# Side-chain edits in a minibinder against a Listeria MmcQ/YjbR family protein

The target was an MmcQ/YjbR family DNA-binding protein from Listeria.

Target sequence: MNYEQTLQEKVALCLTLQGAKETFPFDNKMHALTIGGKIFALIHMYHGDLFVSVKCQPEKIDQLRDEYQSIIPGYHLNKKHWITLVINEKYDVEPKIEMALIQNSYQLIFDKLPKKAQYTVKFSTND

Starting binder sequence: MSESEKIVKEIIKIIKENDGDEKELKRKLEKELRKAAKMENLEEILKQVPPVSDKLDILAEVLEKIKNE

The two are predicted to dock like this:
């Protein structure tokens, strides 16, 4: 697996979402994907694995972790609200489910933005 | 205690005391993180705070605000 290419593919996938922006709040290795200044995905390498962290409804987390070995509690995040997708040779999350988890995180973050920020996100360009 | 350890302790205290008030938490974190940035200790601090606070997202959002000012 080419992890740099895979990382860029996950970033590109997130950037297809309306108003999404890529930032690097710590260094050039942790990719923060935001709408309205709020993070809906964190993407980085950790000990040779690609980590993609997304927000999730607390009531869905146990089932997701039971179904997918690649889903763990959010890495350095509130574990009631975040999950981490561990992408390596054993990655077991189907592309449709992965995209749905990313879209769900985006929607959870969007719904809690102030109305002005929601408007800005809806009518911004992804640049 | 090193200066970075003092800043980490203060940041953890701020997180603990302002749990449930994200606006106030971010305001107080911004103050401390600006101090750390001036001292070039930011990277070391950011290795120590997320593992014990589970606030990687909040820290990231505050840092991005500082960077864009």
């Amino acid at each position: 697996m080419n992890y740099e290419q895979t990382l860029q593919e996950k970033v590109a996938l997130c950037l297809t979402l309306q108003g999404a922006k890529e930032t690097f709040p710590f260094d050039n290795k942790m990719h923060a994907l935001t709408i309205g200044g709020k993070i809906f995905a964190l993407i980085h390498m950790y000990h040779g694995d690609l980590f993609v962290s997304v927000k999730c409804q607390p009531e869905k987390i146990d089932q997701l972790r039971d179904e997918y070995q690649s889903i763990i509690p959010g890495y350095h995040l509130n574990k009631k609200h975040w999950i981490t997708l561990v992408i390596n040779e054993k990655y077991d999350v189907e592309p449709k489910i992965e995209m749905a988890l990313i879209q769900n995180s985006y929607q959870l973050i969007f719904d809690k933005l102030p109305k002005k920020a929601q408007y800005t996100v809806k009518f911004s360009t992804n640049d | 205690m090193s200066e970075s350890e003092k800043i980490v302790k203060e940041i953890i205290k701020i997180i603990k005391e302002n749990d449930g008030d994200e606006k106030e938490l971010k305001r107080k974190l911004e103050k401390e993180l600006r101090k750390a940035a001036k001292m070039e200790n930011l990277e070391e601090i950011l290795k120590q705070v997320p593992p014990v606070s589970d606030k990687l997202d909040i820290l990231a959002e505050v840092l991005e605000k500082i960077k864009n000012e």

All structures and binding changes reported here were computed from predicted interfaces, and none was measured.

Step 1. With valine in place of Leu46 and aspartate in place of Glu61, the binder's predicted affinity fell steeply, and no reliable complex emerged. Leu46, in helix 3, had rested against target Phe26. Glu61, in helix 4, had lain against target Lys38 and Ile39, forming a salt bridge with the lysine and a hydrogen bond to the Ile39 backbone. Both edits shortened a contacting side chain, and their effects could not be separated.

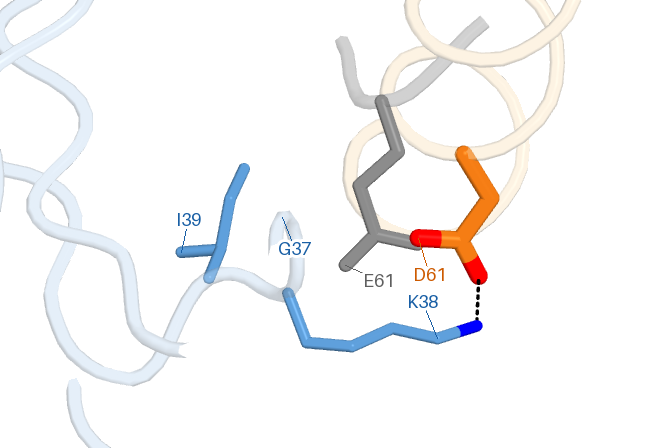
Aspartate in place of Glu61 near target Gly37, Lys38 and Ile39, with the old side chain gray, the new one orange and target residues blue. These views use one predicted model apiece and draw its polar contacts as dashes; some don't hold up in repeat predictions, and the text doesn't count them.

Step 2. The next mutant carried isoleucine in place of Glu22; predicted binding was greatly diminished. In helix 2, Glu22 had formed a salt bridge with target Lys38. Isoleucine cannot pair with a charge, which may explain the loss, although the variant's placement was too uncertain to show it.

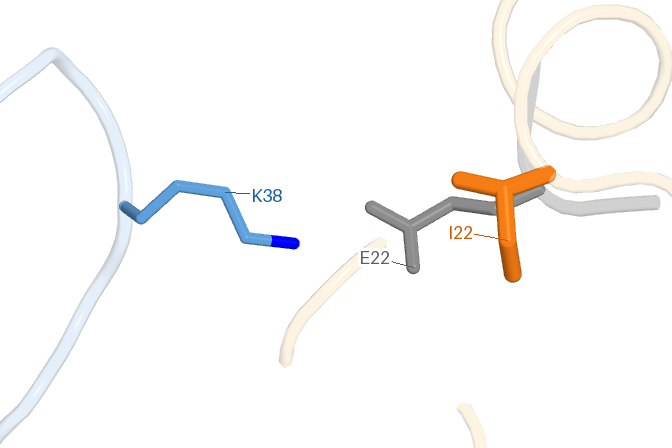
Isoleucine in place of Glu22 near target Lys38, superimposed on the lead's pose.

Step 3. With histidine in place of Pro50, the binder was predicted to hold the target about as tightly as the current lead, still the starting design. The helix 3 proline had sat against target His76, whereas histidine only grazed His76 and Met30. Binder Ser53 gained a backbone hydrogen bond to His76, while Asp54 lost its contacts with target His76 and Lys79, and Leu56 lost target Leu42. These shifts may have balanced, and the edit was not kept.

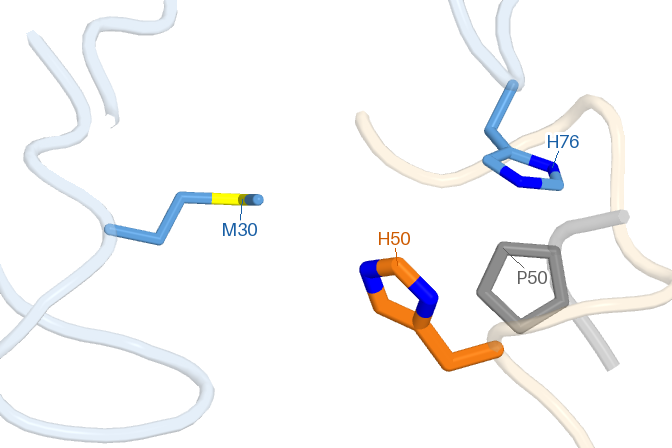
Histidine in place of Pro50, with target Met30 and His76.

Step 4. Phenylalanine in place of Leu56 and glutamate in place of Asp57, both in helix 4, produced looser predicted binding than the current lead. Leu56 had nestled among target Phe26, Met30, Leu42, His76 and Leu77. Phenylalanine kept the backbone hydrogen bond to His76 but lost Phe26 and Leu42, while Glu57 met target Leu77 and Trp82 as aspartate had. Ser53 again gained its bond to His76. A poor fit of the rigid ring was plausible, but neither edit was tested alone.

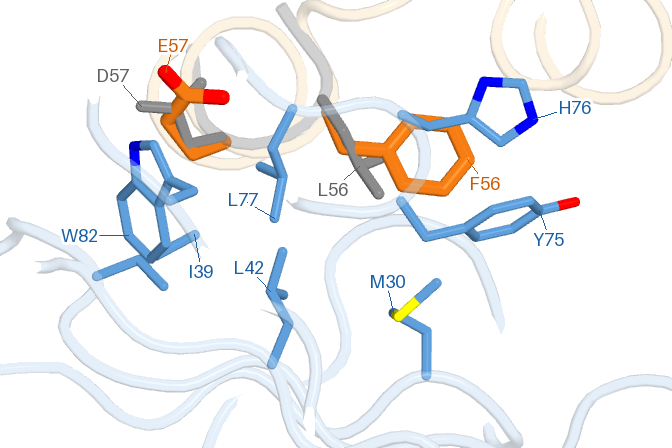
Phenylalanine in place of Leu56 and glutamate in place of Asp57, with target Met30, Leu42, His76, Leu77 and Trp82.

Step 5. Tryptophan in place of Glu61 came out far behind the current lead in predicted binding, with no dependable docked arrangement. The bulky, neutral ring could not reproduce the salt bridge to target Lys38 and was probably ill suited to the hydrogen bond with Ile39.

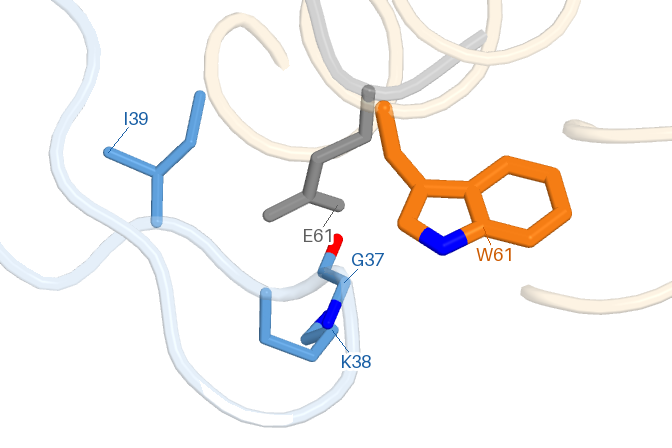
Tryptophan in place of Glu61 near target Gly37, Lys38 and Ile39, superimposed on the lead's pose.

Step 6. The variant with alanine in place of Leu56 was predicted to bind far more weakly than the current lead, and its position on the target was unresolved. A methyl group probably left empty much of the hydrophobic space that leucine had filled between target Phe26, Leu42 and Leu77.

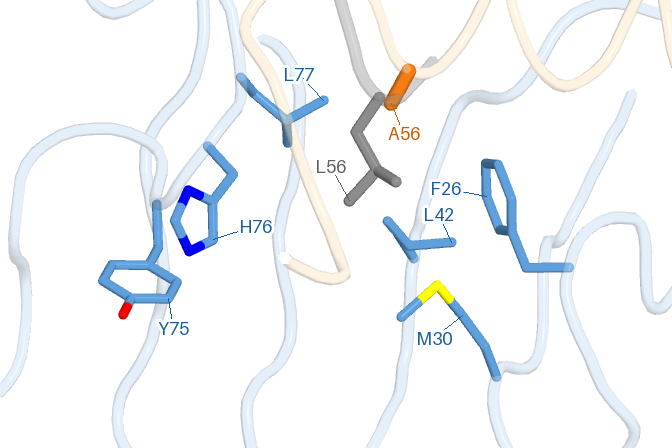
Alanine in place of Leu56, with target Phe26, Met30, Leu42, His76 and Leu77.

Step 7. With glycine in place of Glu40 and leucine in place of Glu64, predicted affinity climbed. Binder position 40, in a loop, made no persistent target contact in either form. In helix 4, Glu64 had touched target Thr23, and leucine extended this contact to Pro25, a nonpolar ring suited to a hydrophobic partner. This suggested a benefit from Leu64, although a contribution from Gly40 could not be excluded. Both edits were carried forward in the new lead.

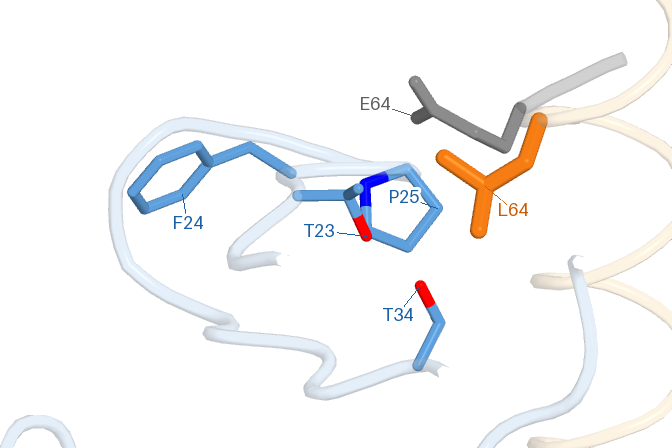
Leucine in place of Glu64, with target Thr23, Phe24, Pro25 and Thr34.

Step 8. This mutant carried only aspartate in place of Glu61; predicted binding was diminished. Aspartate kept the hydrogen bond to the target Ile39 backbone but lost the Lys38 salt bridge and the packing against both residues. A new contact between binder Ala60 and Ile39 did not compensate. With the charge unchanged, the likely cause was a side chain one methylene too short.

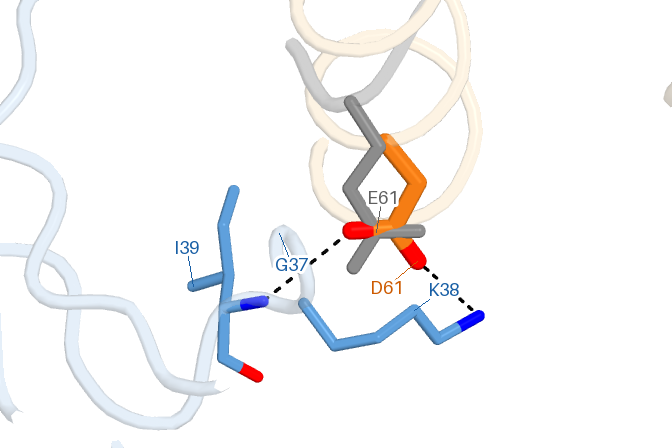
Aspartate in place of Glu61, with target Gly37, Lys38 and Ile39.

Step 9. With methionine in place of Leu63, the binder was predicted to hold the target more tightly than the current lead. Both side chains lay against target Pro25 and Phe26 from helix 4. Nearby, binder Lys67 gained contact with Pro25 and Pro50 settled against target His76, while Leu59 drew back from Phe26. Flexible methionine may have conformed better to the two rings, though the contacts gave no clear explanation. The variant became the lead.

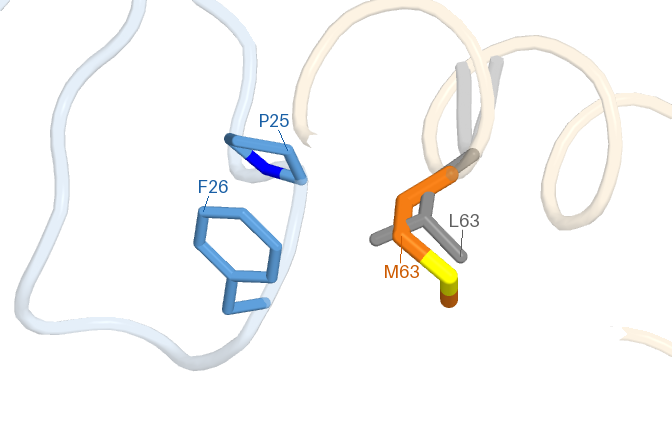
Methionine in place of Leu63, with target Pro25 and Phe26.

Step 10. Leucine in place of Glu61 produced far looser predicted binding than the current lead, and no trustworthy complex. Leucine offered nonpolar surface but could neither pair with target Lys38 nor accept a hydrogen bond from Ile39. Packing alone appeared insufficient here.

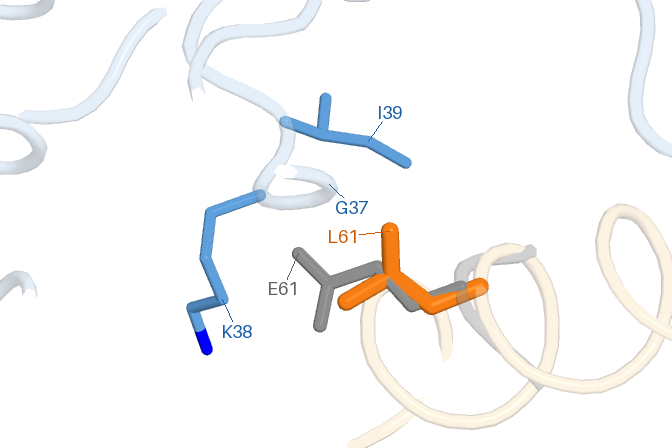
Leucine in place of Glu61 near target Gly37, Lys38 and Ile39, superimposed on the lead's pose.

Step 11. Proline in place of Leu56, together with glutamate in place of Leu59, came out far behind the current lead in predicted binding, with no settled binding mode. Proline removed the leucine from its hydrophobic site and lacked the amide hydrogen for a possible backbone bond to target His76. Glutamate put a charge in helix 4 where Leu59 had brushed target Phe26. Either edit could have been responsible.

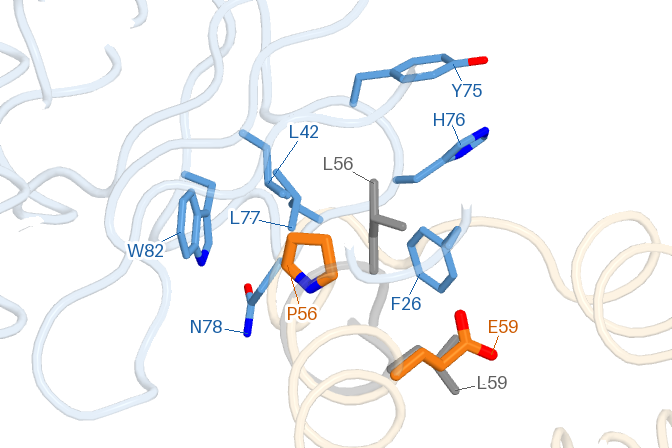
Proline in place of Leu56 and glutamate in place of Leu59 near target Phe26, Leu42, His76 and Leu77, superimposed on the lead's pose.

Step 12. The variant with leucine in place of Pro50 was predicted to bind more tightly than the current lead. Position 50 switched partners from target His76 to Phe26, against which binder Leu59 also packed again. Binder Ser53 gained a backbone hydrogen bond to His76, and Lys67 bonded to the target Pro25 backbone, while Pro51 lost His76 and Asp54 lost His76 and Leu77. Histidine at position 50 had also brought the Ser53 bond without a predicted gain, so fuller burial of Phe26 was the likelier cause. This variant became the lead.

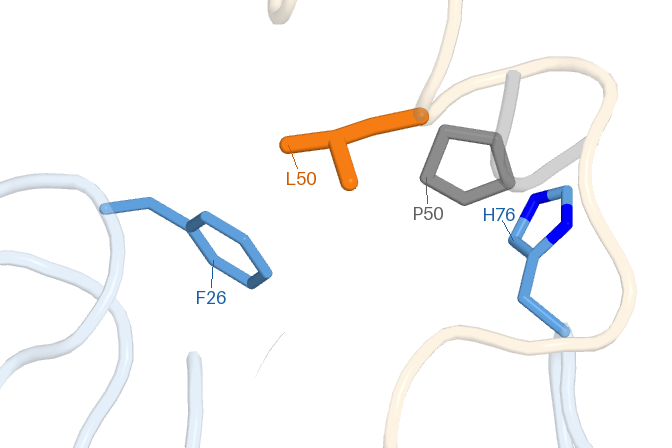
Leucine in place of Pro50, with target Phe26 and His76.

Step 13. With glutamate in place of binder Lys26, predicted affinity was essentially preserved. The helix 2 lysine had placed a positive charge near target Lys38. Glutamate formed a salt bridge there, but binder Glu22 lost its own, so one pairing apparently just replaced another. The edit was not kept.

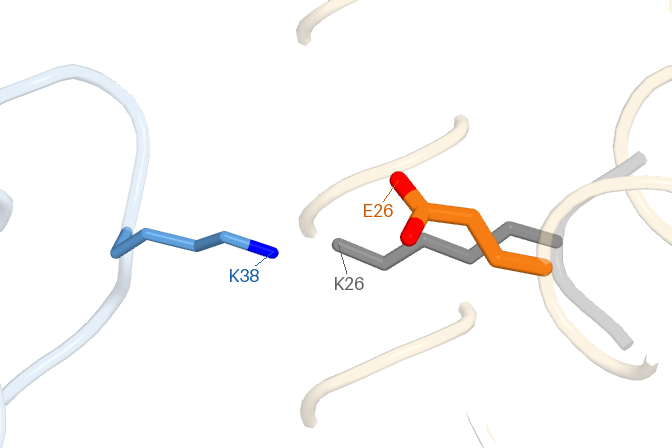
Glutamate in place of binder Lys26, with target Lys38.

Step 14. Tryptophan in place of Glu61 was tested again, now in the current lead; predicted binding was diminished. This time a complex was resolved, in which the ring only skimmed target Gly37 and Ile39. The glutamate's salt bridge and hydrogen bond were gone, and a new backbone bond from binder Pro51 to target His76 evidently did not offset them.

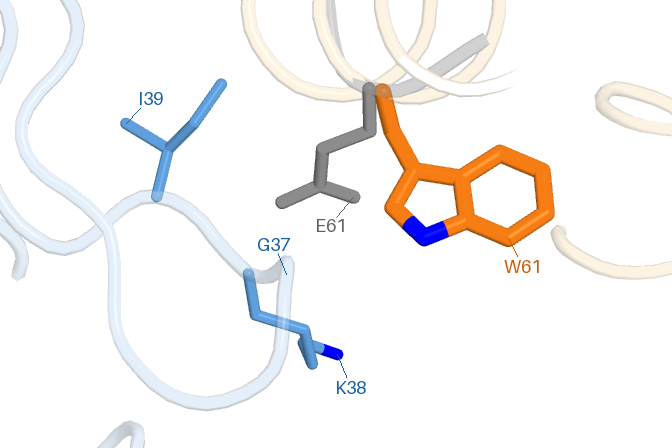
Tryptophan in place of Glu61, with target Gly37, Lys38 and Ile39.

Step 15. With valine in place of Leu59 and tryptophan in place of Glu61, the binder was predicted to hold the target more loosely than the current lead. Valine still reached target Phe26, but tryptophan made only glancing contact with target Gly37, Lys38 and Ile39. Binder Glu22 also lost its salt bridge, and Lys67 its bond to target Pro25. Tryptophan alone had already lowered predicted binding, and valine did not restore it.

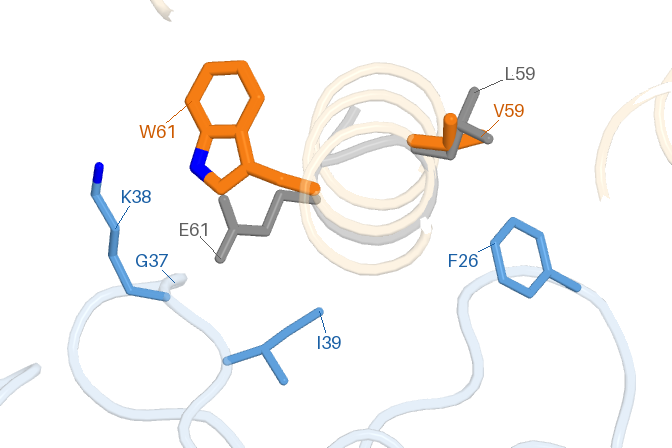
Tryptophan in place of Glu61 and valine in place of Leu59, with target Phe26, Gly37, Lys38 and Ile39.

Step 16. Valine in place of Leu64 produced looser predicted binding than the current lead. The shorter side chain kept target Thr23 but no longer reached Pro25, supporting the inference that leucine's reach mattered. Valine's lower helix propensity may also have contributed.

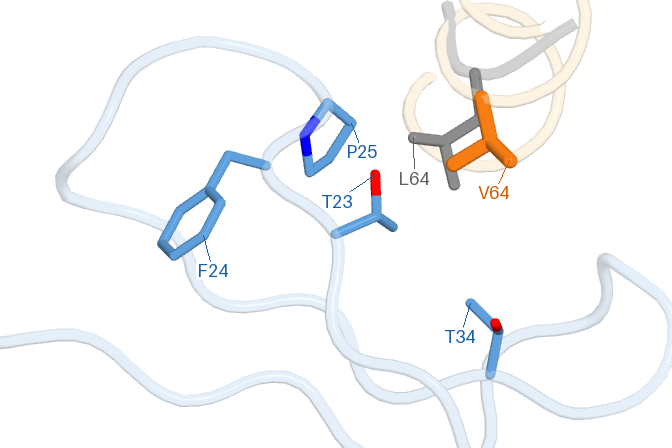
Valine in place of Leu64, with target Thr23, Phe24, Pro25 and Thr34.

The best design was the lead from step 12, carrying Gly40, Leu50, Met63 and Leu64. It had a confidently modelled interface and was predicted to bind far better than the starting design.

Final binder sequence: MSESEKIVKEIIKIIKENDGDEKELKRKLEKELRKAAKMGNLEEILKQVLPVSDKLDILAEVMLKIKNE

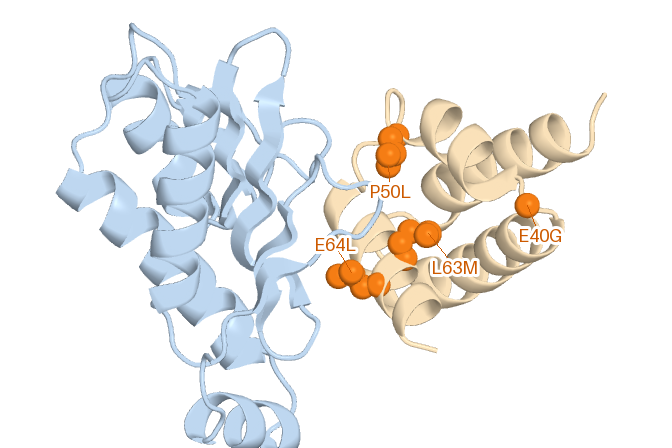
The whole final complex, with the target pale blue, the binder pale orange and side chains that differ from the start as orange spheres.

The predictions favored broad nonpolar coverage of target Pro25 and Phe26, chiefly from binder helix 4 with support from helix 3. Leucine was preferred at position 50, methionine at 63 and leucine at 64, alongside Leu46, Leu59 and Ala60. Binder Leu56 anchored the neighboring site formed by target Phe26, Leu42, His76 and Leu77, flanked by backbone hydrogen bonds to target His76 and Asn78. Around target Lys38, the predictions favored acidic partners: glutamate at binder position 22 and at 61, where it had the length to bridge Lys38 while bonding to the Ile39 backbone. A further acid at binder position 26 added no predicted benefit. The changes to avoid were isoleucine at 22, a shorter or uncharged side chain at 61, and shrinking Leu56 or Leu64. Phenylalanine and proline at 56 also appeared unfavorable, although each was tested only with a second edit.